# Side-chain recognition between a nanobody and a DUF6950 protein

The target was a DUF6950 family protein from an unclassified Rhizobium, possibly a single domain of it.

Target sequence: MILEEFLEAHHRFRFGGIGGNDCMTFAAAWVKEATGVDVIAHLRGSYSDAVGADIVIQRHGGLIAITDNLLSAHGFQRTRKPCDGDVGIVRIPADLAFGGEAVKEIAAVRWGPLWCGLTPKGGVVRKRMEWVAAWRIAA

Starting nanobody, numbered sequentially along the chain: QVQLAESGGGLVQPGGSLRLSCSASGGYFLAYNLGWYRQAPGKQRELVASIGGIFSGETNYADSVKGRFTISRDNVEKRVYLEMNNLKPEDTAVYYCNAKDDDDNYWGQGTQVTVSS

Predicted starting complex, target first:
Amino acid sequence: MILEEFLEAHHRFRFGGIGGNDCMTFAAAWVKEATGVDVIAHLRGSYSDAVGADIVIQRHGGLIAITDNLLSAHGFQRTRKPCDGDVGIVRIPADLAFGGEAVKEIAAVRWGPLWCGLTPKGGVVRKRMEWVAAWRIAA
Amino acid sequence: QVQLAESGGGLVQPGGSLRLSCSASGGYFLAYNLGWYRQAPGKQRELVASIGGIFSGETNYADSVKGRFTISRDNVEKRVYLEMNNLKPEDTAVYYCNAKDDDDNYWGQGTQVTVSS
């Protein structure tokens, strides 16, 4: 499946990524479609709400750390020059995704100048998002 | 920069059908919310139909056109369509293609639709 087809598909938000995806499993679902490797298979269904997701994330040292652990275990390396199909951690205003006033980090997929992520309020596609970490997915 | 070009307008009898097309060039087409607006003489431009960008796909219609008009998009060819059926004289207007995201709002030049005997 090419990136544009993946992004056009219907993506239902579900914490834990069973019968849908959350922001982490959405990015991992793209990696699986692009490479055949499901980097988050062992965590699917191990949590089912925001509290459970946060516990898993914090147990692994935060969103960047858990994402790095998942991706590096399968040979995907950090990059400072994200390109199409790469995974990144981006900062978004919480009101776009979760409600509230804080800035939140989410996992997202790079597409040209855009970052594309899945949140409880639906998909987010934004130019000029601040990204704080990225991993090369396509070789 | 996105450039939009409408086509498919014309003169049609009441009860007839037309299909409007809008081609887009430039930009990242998938990211835009797309829409059709219309403006009759002496009236303000009004939304006719809209279709969401990536992830959404949600369509919205003005009450006056629900059940008669259908918006769709072709992301490969970078086009948006408005299928207009059972046209009425009050549908007479210039129809404008629109593409927008959080930062940008682009308009076409418009195409005339006239519904008259």

The target's site combined nonpolar side chains from helices (Leu7, Phe26) and strands (Trp111, Leu114, Val125) with acidic Glu4 and Glu8 and a basic stretch, Arg126 to Arg128. Initially, the nanobody's CDR1 loop lay against target Trp111 and its neighbours, CDR2 covered the region around Leu7 and Phe26, and CDR3 faced the basic stretch.

All structures and outcomes here were computed, and none was confirmed by experiment. Each design was compared with its parent sequence, the best design up to that point.

## 1. Position 103

With glutamate in place of Asp103 in CDR3, predicted affinity was higher. The aspartate had only grazed target Lys127, whereas glutamate rested against Lys127 and Arg128 and formed a salt bridge with the latter. Binder Asp101 and Asp102 also gained contact with target Lys127. The extra methylene probably brought the charge within reach of a partner, and the substitution was kept.

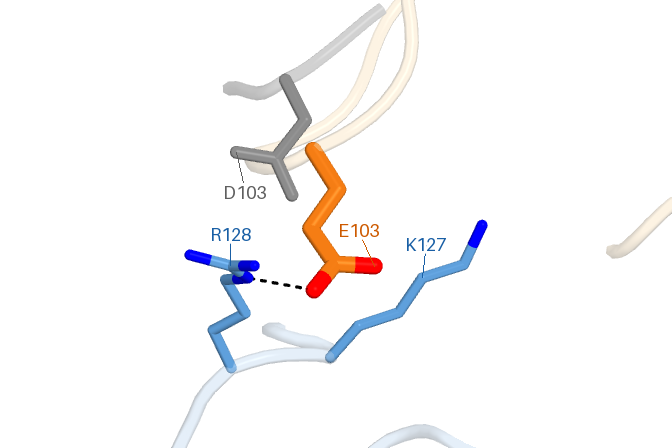
Glutamate (orange) in place of Asp103 (gray), with target Lys127 and Arg128 (blue). These views use one predicted model apiece and draw its polar contacts as dashes; the description keeps to bonds found in a majority of the models.

## 2. Position 102

Tryptophan in place of Asp102 ranked worse and was discarded. The aspartate had formed a salt bridge with target Arg126 and hydrogen bonds to the backbone of Lys127 and Arg128. A bulky indole would be unlikely to reproduce these, although the variant could not be placed reliably on the target.

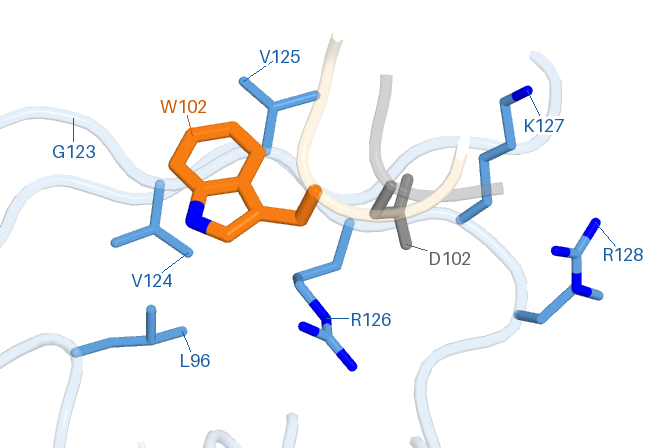
Tryptophan in place of Asp102, with target Arg126, Lys127 and Arg128.

## 3. Positions 28, 30 and 32

Lysine in place of Tyr28, isoleucine in place of Leu30 and leucine in place of Tyr32 made a poorer predicted binder, and none was retained. In the parent sequence, Tyr28 covered target residues Trp111 to Leu114, Leu30 met target Glu8 and Trp111, and Tyr32 had no consistent partner. The new binding geometry was uncertain, and the loss could not be assigned to one substitution.

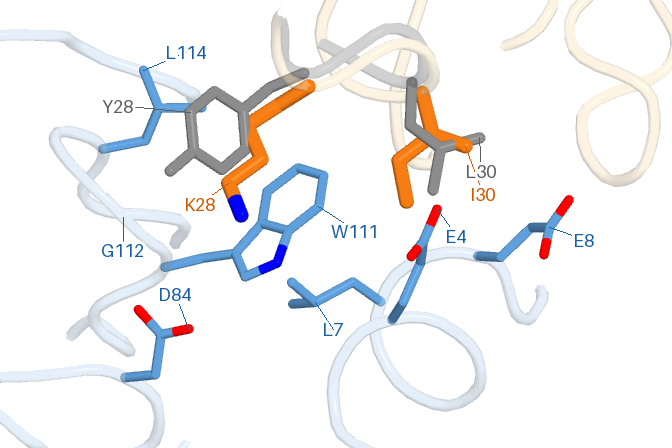
Lysine in place of Tyr28 and isoleucine in place of Leu30, with target Glu8, Trp111 and Leu114.

## 4. Position 55

The predicted effect of leucine in place of Phe55, in CDR2, was positive. Leucine preserved contact with target His11, Phe26, Gly123 and Val125, exchanged Leu7 for Cys116, and added a main-chain hydrogen bond to the backbone of Gly123. Binder Ile54 also reached target Trp111. The smaller hydrophobic side chain may have let the loop settle closer. Leu55 joined the parent sequence.

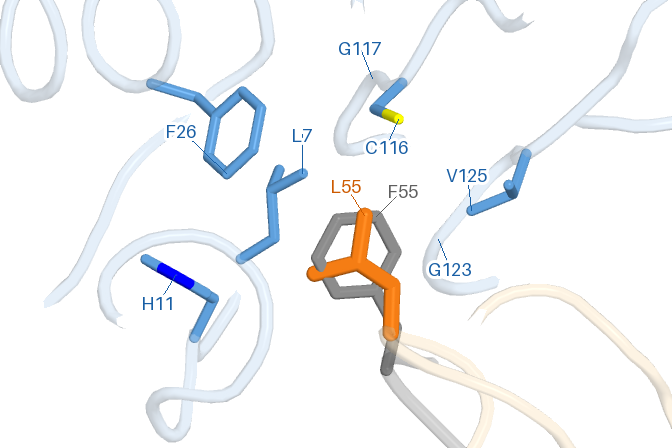
Leucine in place of Phe55, with target His11, Phe26, Cys116 and Gly123.

## 5. Positions 54 and 55

A design with leucine in place of Ile54 and phenylalanine in place of Leu55 ranked worse and was set aside. Position 54 lost target Trp111, while position 55 lost target His11, Cys116 and the backbone bond to Gly123. Both positions remained hydrophobic, suggesting that shape mattered as well.

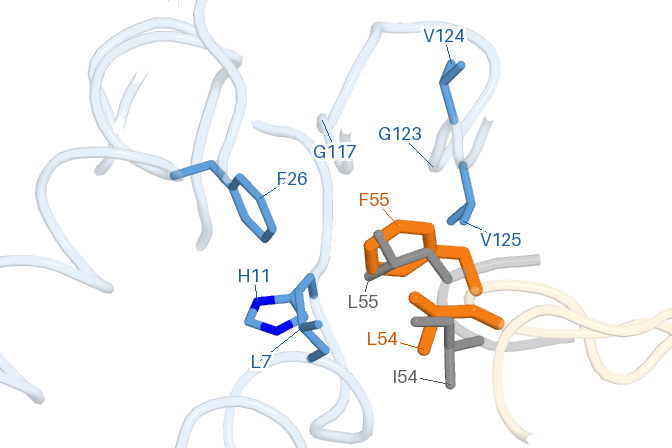
Leucine in place of Ile54 and phenylalanine in place of Leu55, with target Leu7, Phe26 and Val125.

## 6. Positions 28 and 55

Predicted affinity was far lower with lysine in place of Tyr28 and arginine in place of Leu55, so the parent sequence stood. No dependable model of the complex emerged. Both original residues had lain on largely nonpolar surfaces, where a charged group would probably shed water with little compensation.

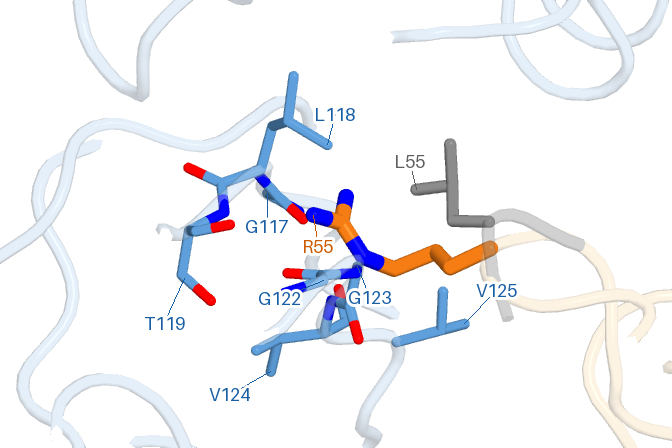
Arginine in place of Leu55, overlaid on the parent's pose, with target Gly117, Gly123 and Val125.

## 7. Positions 30, 55 and 57

Arginine in place of Leu30, phenylalanine in place of Leu55 and arginine in place of Gly57 had a negative predicted effect and were dropped. Arg30 formed salt bridges with target Glu4 and Glu8, which leucine had simply touched, and Arg57 hardly reached the target. Phe55 again lacked the backbone bond to target Gly123, and the salt bridge to target Arg126 passed from binder Asp102 to Glu103. Any benefit from the new ion pairs was apparently outweighed.

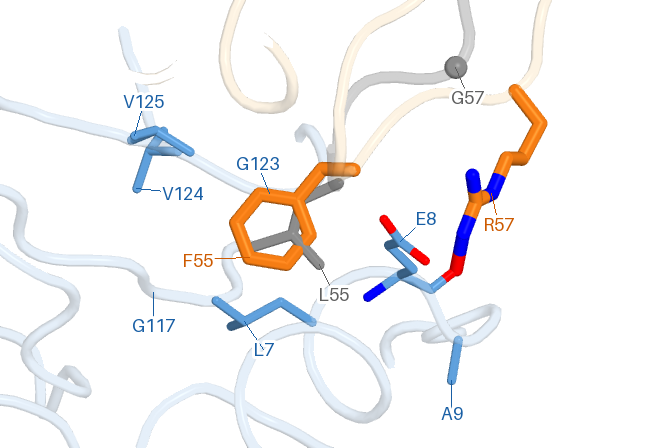
Phenylalanine in place of Leu55 and arginine in place of Gly57, with target Leu7, Glu8, Ala9 and Gly123.

## 8. Positions 28 and 55

Alanine in place of Tyr28 with threonine in place of Leu55 gave a far poorer predicted binder, and neither was kept. Its position on the target was unresolved. Shortening both side chains plausibly removed much of the packing around target Trp111 and Phe26.

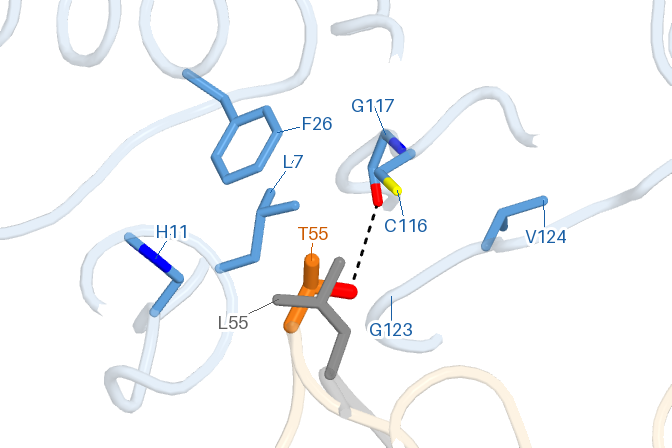
Threonine in place of Leu55, with target His11, Phe26 and Cys116.

## 9. Position 102

With tyrosine in place of Asp102, predicted affinity was lower, and aspartate stayed. Tyrosine lay against target Arg126 and hydrogen-bonded to it, but gave up the salt bridge and the bonds to the backbone of Lys127 and Arg128. As with tryptophan, a large ring seemed ill suited to engaging that backbone.

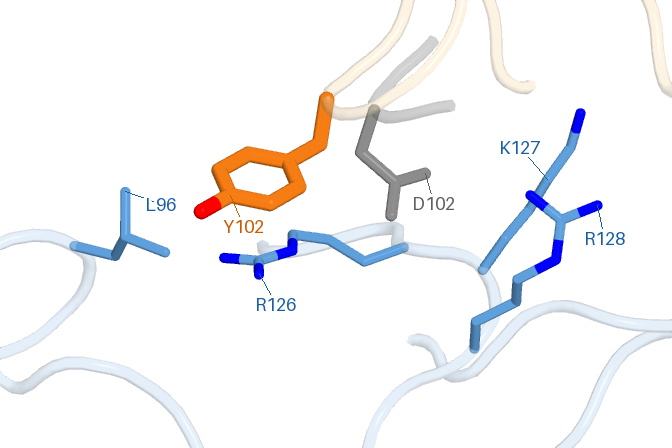
Tyrosine in place of Asp102, with target Arg126, Lys127 and Arg128.

## 10. Position 28

On its own, lysine in place of Tyr28 ranked worse and was not adopted. It still touched target Trp111 and Pro113 but lost Gly112 and Leu114. This isolated a substitution present in designs 3 and 6, and suggested that a flat ring covered this turn better than a flexible, charged chain.

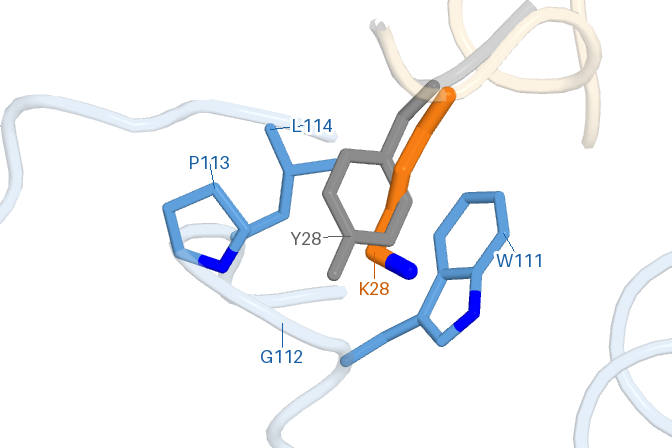
Lysine in place of Tyr28, with target Trp111, Gly112, Pro113 and Leu114.

## 11. Positions 30, 54 and 102

The predicted effect of tyrosine in place of Leu30, leucine in place of Ile54 and isoleucine in place of Asp102 was strongly negative, leaving the parent sequence unchanged. The complex was too uncertain to interpret. An isoleucine side chain could not supply aspartate's polar bonds, and the other substitutions may have disturbed packing on target Trp111, but their shares were unknown.

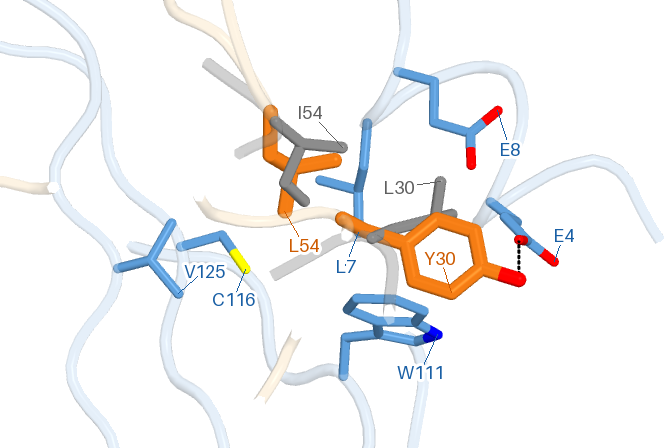
Tyrosine in place of Leu30 and leucine in place of Ile54, with target Leu7, Glu8, Trp111 and Val125.

## 12. Positions 28 and 31

Histidine in place of Tyr28 together with tyrosine in place of Ala31 ranked far worse, and both were discarded. His28 lost target Leu114. Tyr31 kept alanine's contact with that residue and added packing and a hydrogen bond to the backbone of target Val125. Binder Asp102 lost some contact with target Lys127 and Arg128. These modest shifts did not readily explain so large a decline.

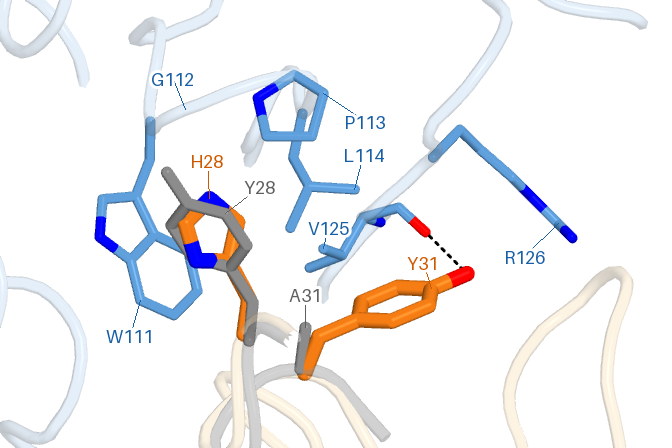
Histidine in place of Tyr28 and tyrosine in place of Ala31, with target Trp111, Leu114 and Val125.

## 13. Positions 56 and 101

Asparagine in place of Ser56 and leucine in place of Asp101 produced a better predicted binder. Where serine had lacked a steady partner, Asn56 hydrogen-bonded to the backbone of target Gly123. Leu101 traded a salt bridge with target Lys127 for nonpolar contact with Leu114 and Val125. Either gain might have offset the contacts lost by binder Asp102 and Glu103, and both substitutions were carried forward.

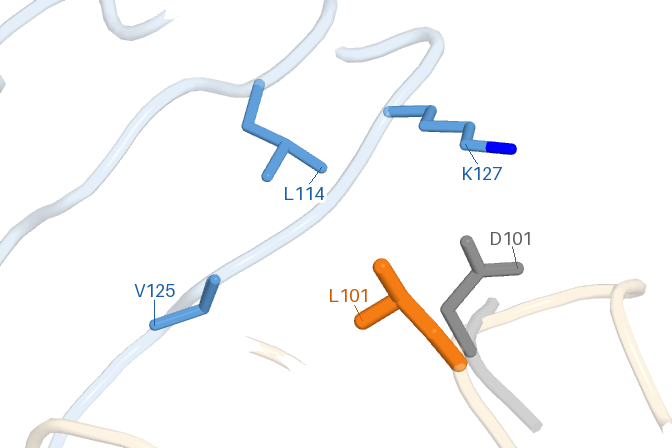
Leucine in place of Asp101, with target Leu114, Val125 and Lys127.

## 14. Positions 30 and 55

With histidine in place of Leu30 and alanine in place of Leu55, predicted affinity was much lower, and the design was dropped. No trustworthy binding arrangement was found. Alanine was probably too short to fill the space by target His11, Phe26 and Cys116, though histidine may also have fitted poorly beside target Trp111.

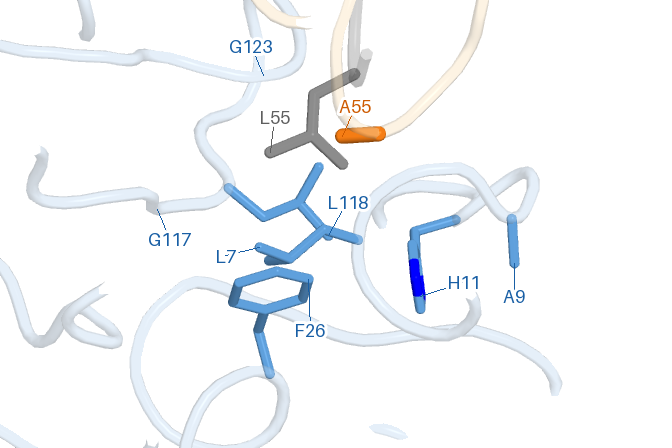
Alanine in place of Leu55, with target Leu7, His11 and Phe26.

## 15. Positions 30, 34 and 102

Isoleucine in place of Leu30, methionine in place of Leu34 and glutamine in place of Asp102 ranked better, and all entered the parent sequence. Ile30 kept target Trp111 but left Glu4 and Glu8, while position 34 made no steady contact before or after. Gln102 lost the salt bridge to target Arg126, yet lay against Arg126 and Lys127 and preserved the bond to the Lys127 backbone. Binder Glu103 regained a salt bridge with target Arg128. No substitution could be credited alone, but a charge at position 102 appeared dispensable in this setting.

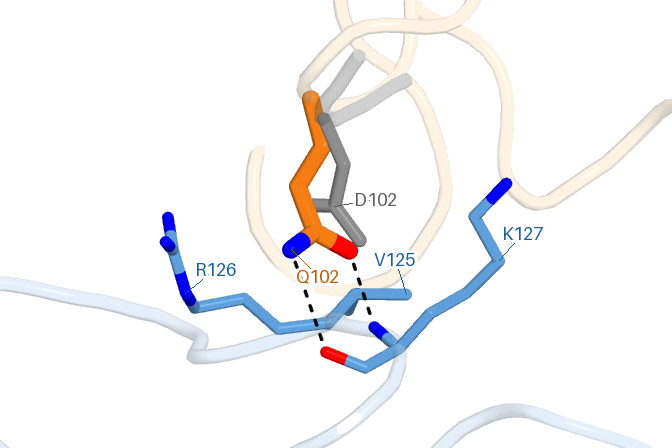
Glutamine in place of Asp102, with target Val125, Arg126 and Lys127.

## 16. Position 55

Histidine in place of Leu55 had a strongly negative predicted effect and was rejected. It hydrogen-bonded to the backbone of target Gly117 but lost Cys116 and Val125. Neither binder residue 55 nor Asn56 still bonded to target Gly123, and binder Ile54 lost target Glu8 and Trp111. The polar ring seemed to unsettle the surrounding loop.

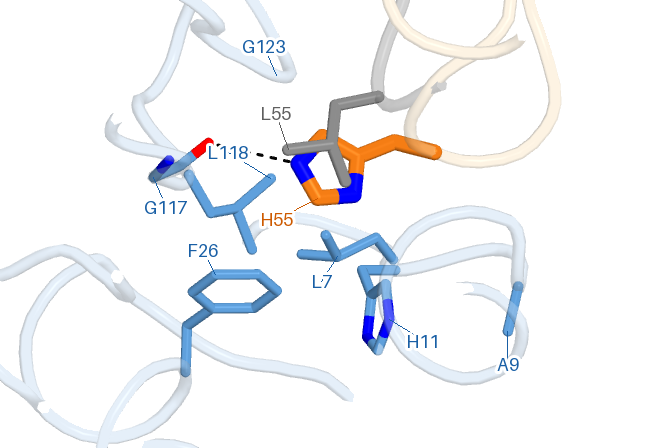
Histidine in place of Leu55, with target His11, Phe26, Gly117 and Leu118.

## 17. Position 55

Glutamine in place of Leu55 made a far poorer predicted binder, so leucine remained. The main-chain bond to target Gly123 survived, but packing on His11, Phe26 and Cys116 disappeared, and binder Asn56 lost its hold on Gly123. The backbone bond was apparently insufficient without a well-fitted nonpolar side chain.

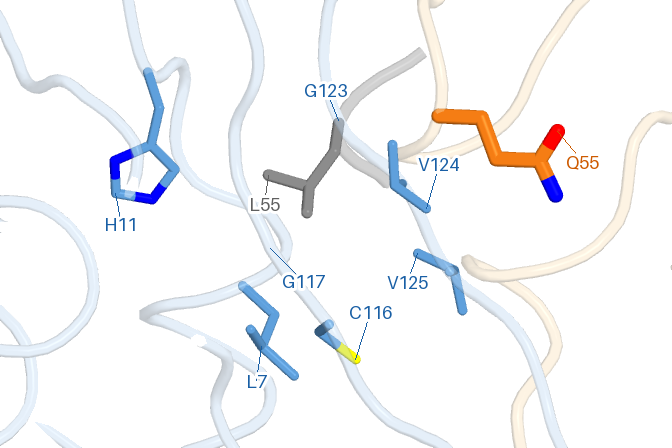
Glutamine in place of Leu55, with target His11, Cys116, Gly123 and Val125.

## The final design and the target's preferences

Design 15 was the best overall, ranking far better than the starting nanobody, with a confidently predicted interface. It carried the substituted residues Ile30, Met34, Leu55, Asn56, Leu101, Gln102 and Glu103.

Final sequence: QVQLAESGGGLVQPGGSLRLSCSASGGYFIAYNMGWYRQAPGKQRELVASIGGILNGETNYADSVKGRFTISRDNVEKRVYLEMNNLKPEDTAVYYCNAKLQEDNYWGQGTQVTVSS

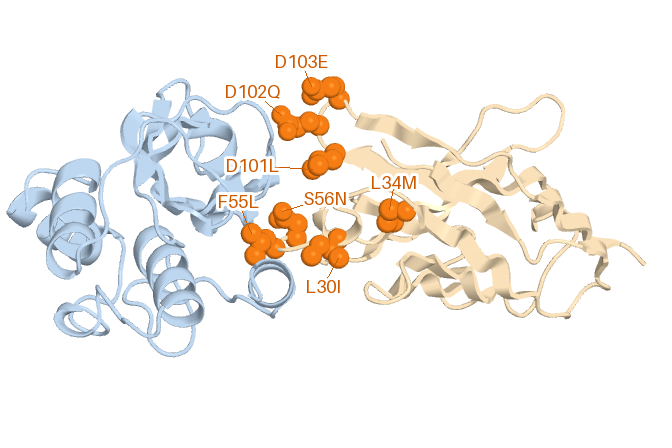
The final complex, with the target pale blue, the binder pale orange and side chains that differ from the start as orange spheres.

The predictions favored a closely fitted hydrophobic centre: Ile54 against target Leu7, Trp111 and Val125, and Leu55 against target His11, Phe26 and Cys116, with its main chain bonded to Gly123. In CDR1 they favored aromatic Tyr28 and an aliphatic residue at position 30, both on target Trp111. Polar Asn56 and nonpolar Leu101 were supported only as a pair.

Along the target's basic stretch, the preferred pattern was a modestly sized hydrogen-bonding residue at position 102, followed by glutamate long enough to reach target Arg128. Binder Asp104 paired with target Lys127, and framework Asn75 with target Glu8, though neither was varied.

The predictions argued against large rings at position 102 and lysine at position 28. Every design that replaced Leu55, whether with an aromatic, polar, charged or smaller residue, also ranked worse, though often alongside other substitutions. New salt bridges or hydrogen bonds were no guarantee of higher predicted affinity when existing packing or backbone bonds were lost.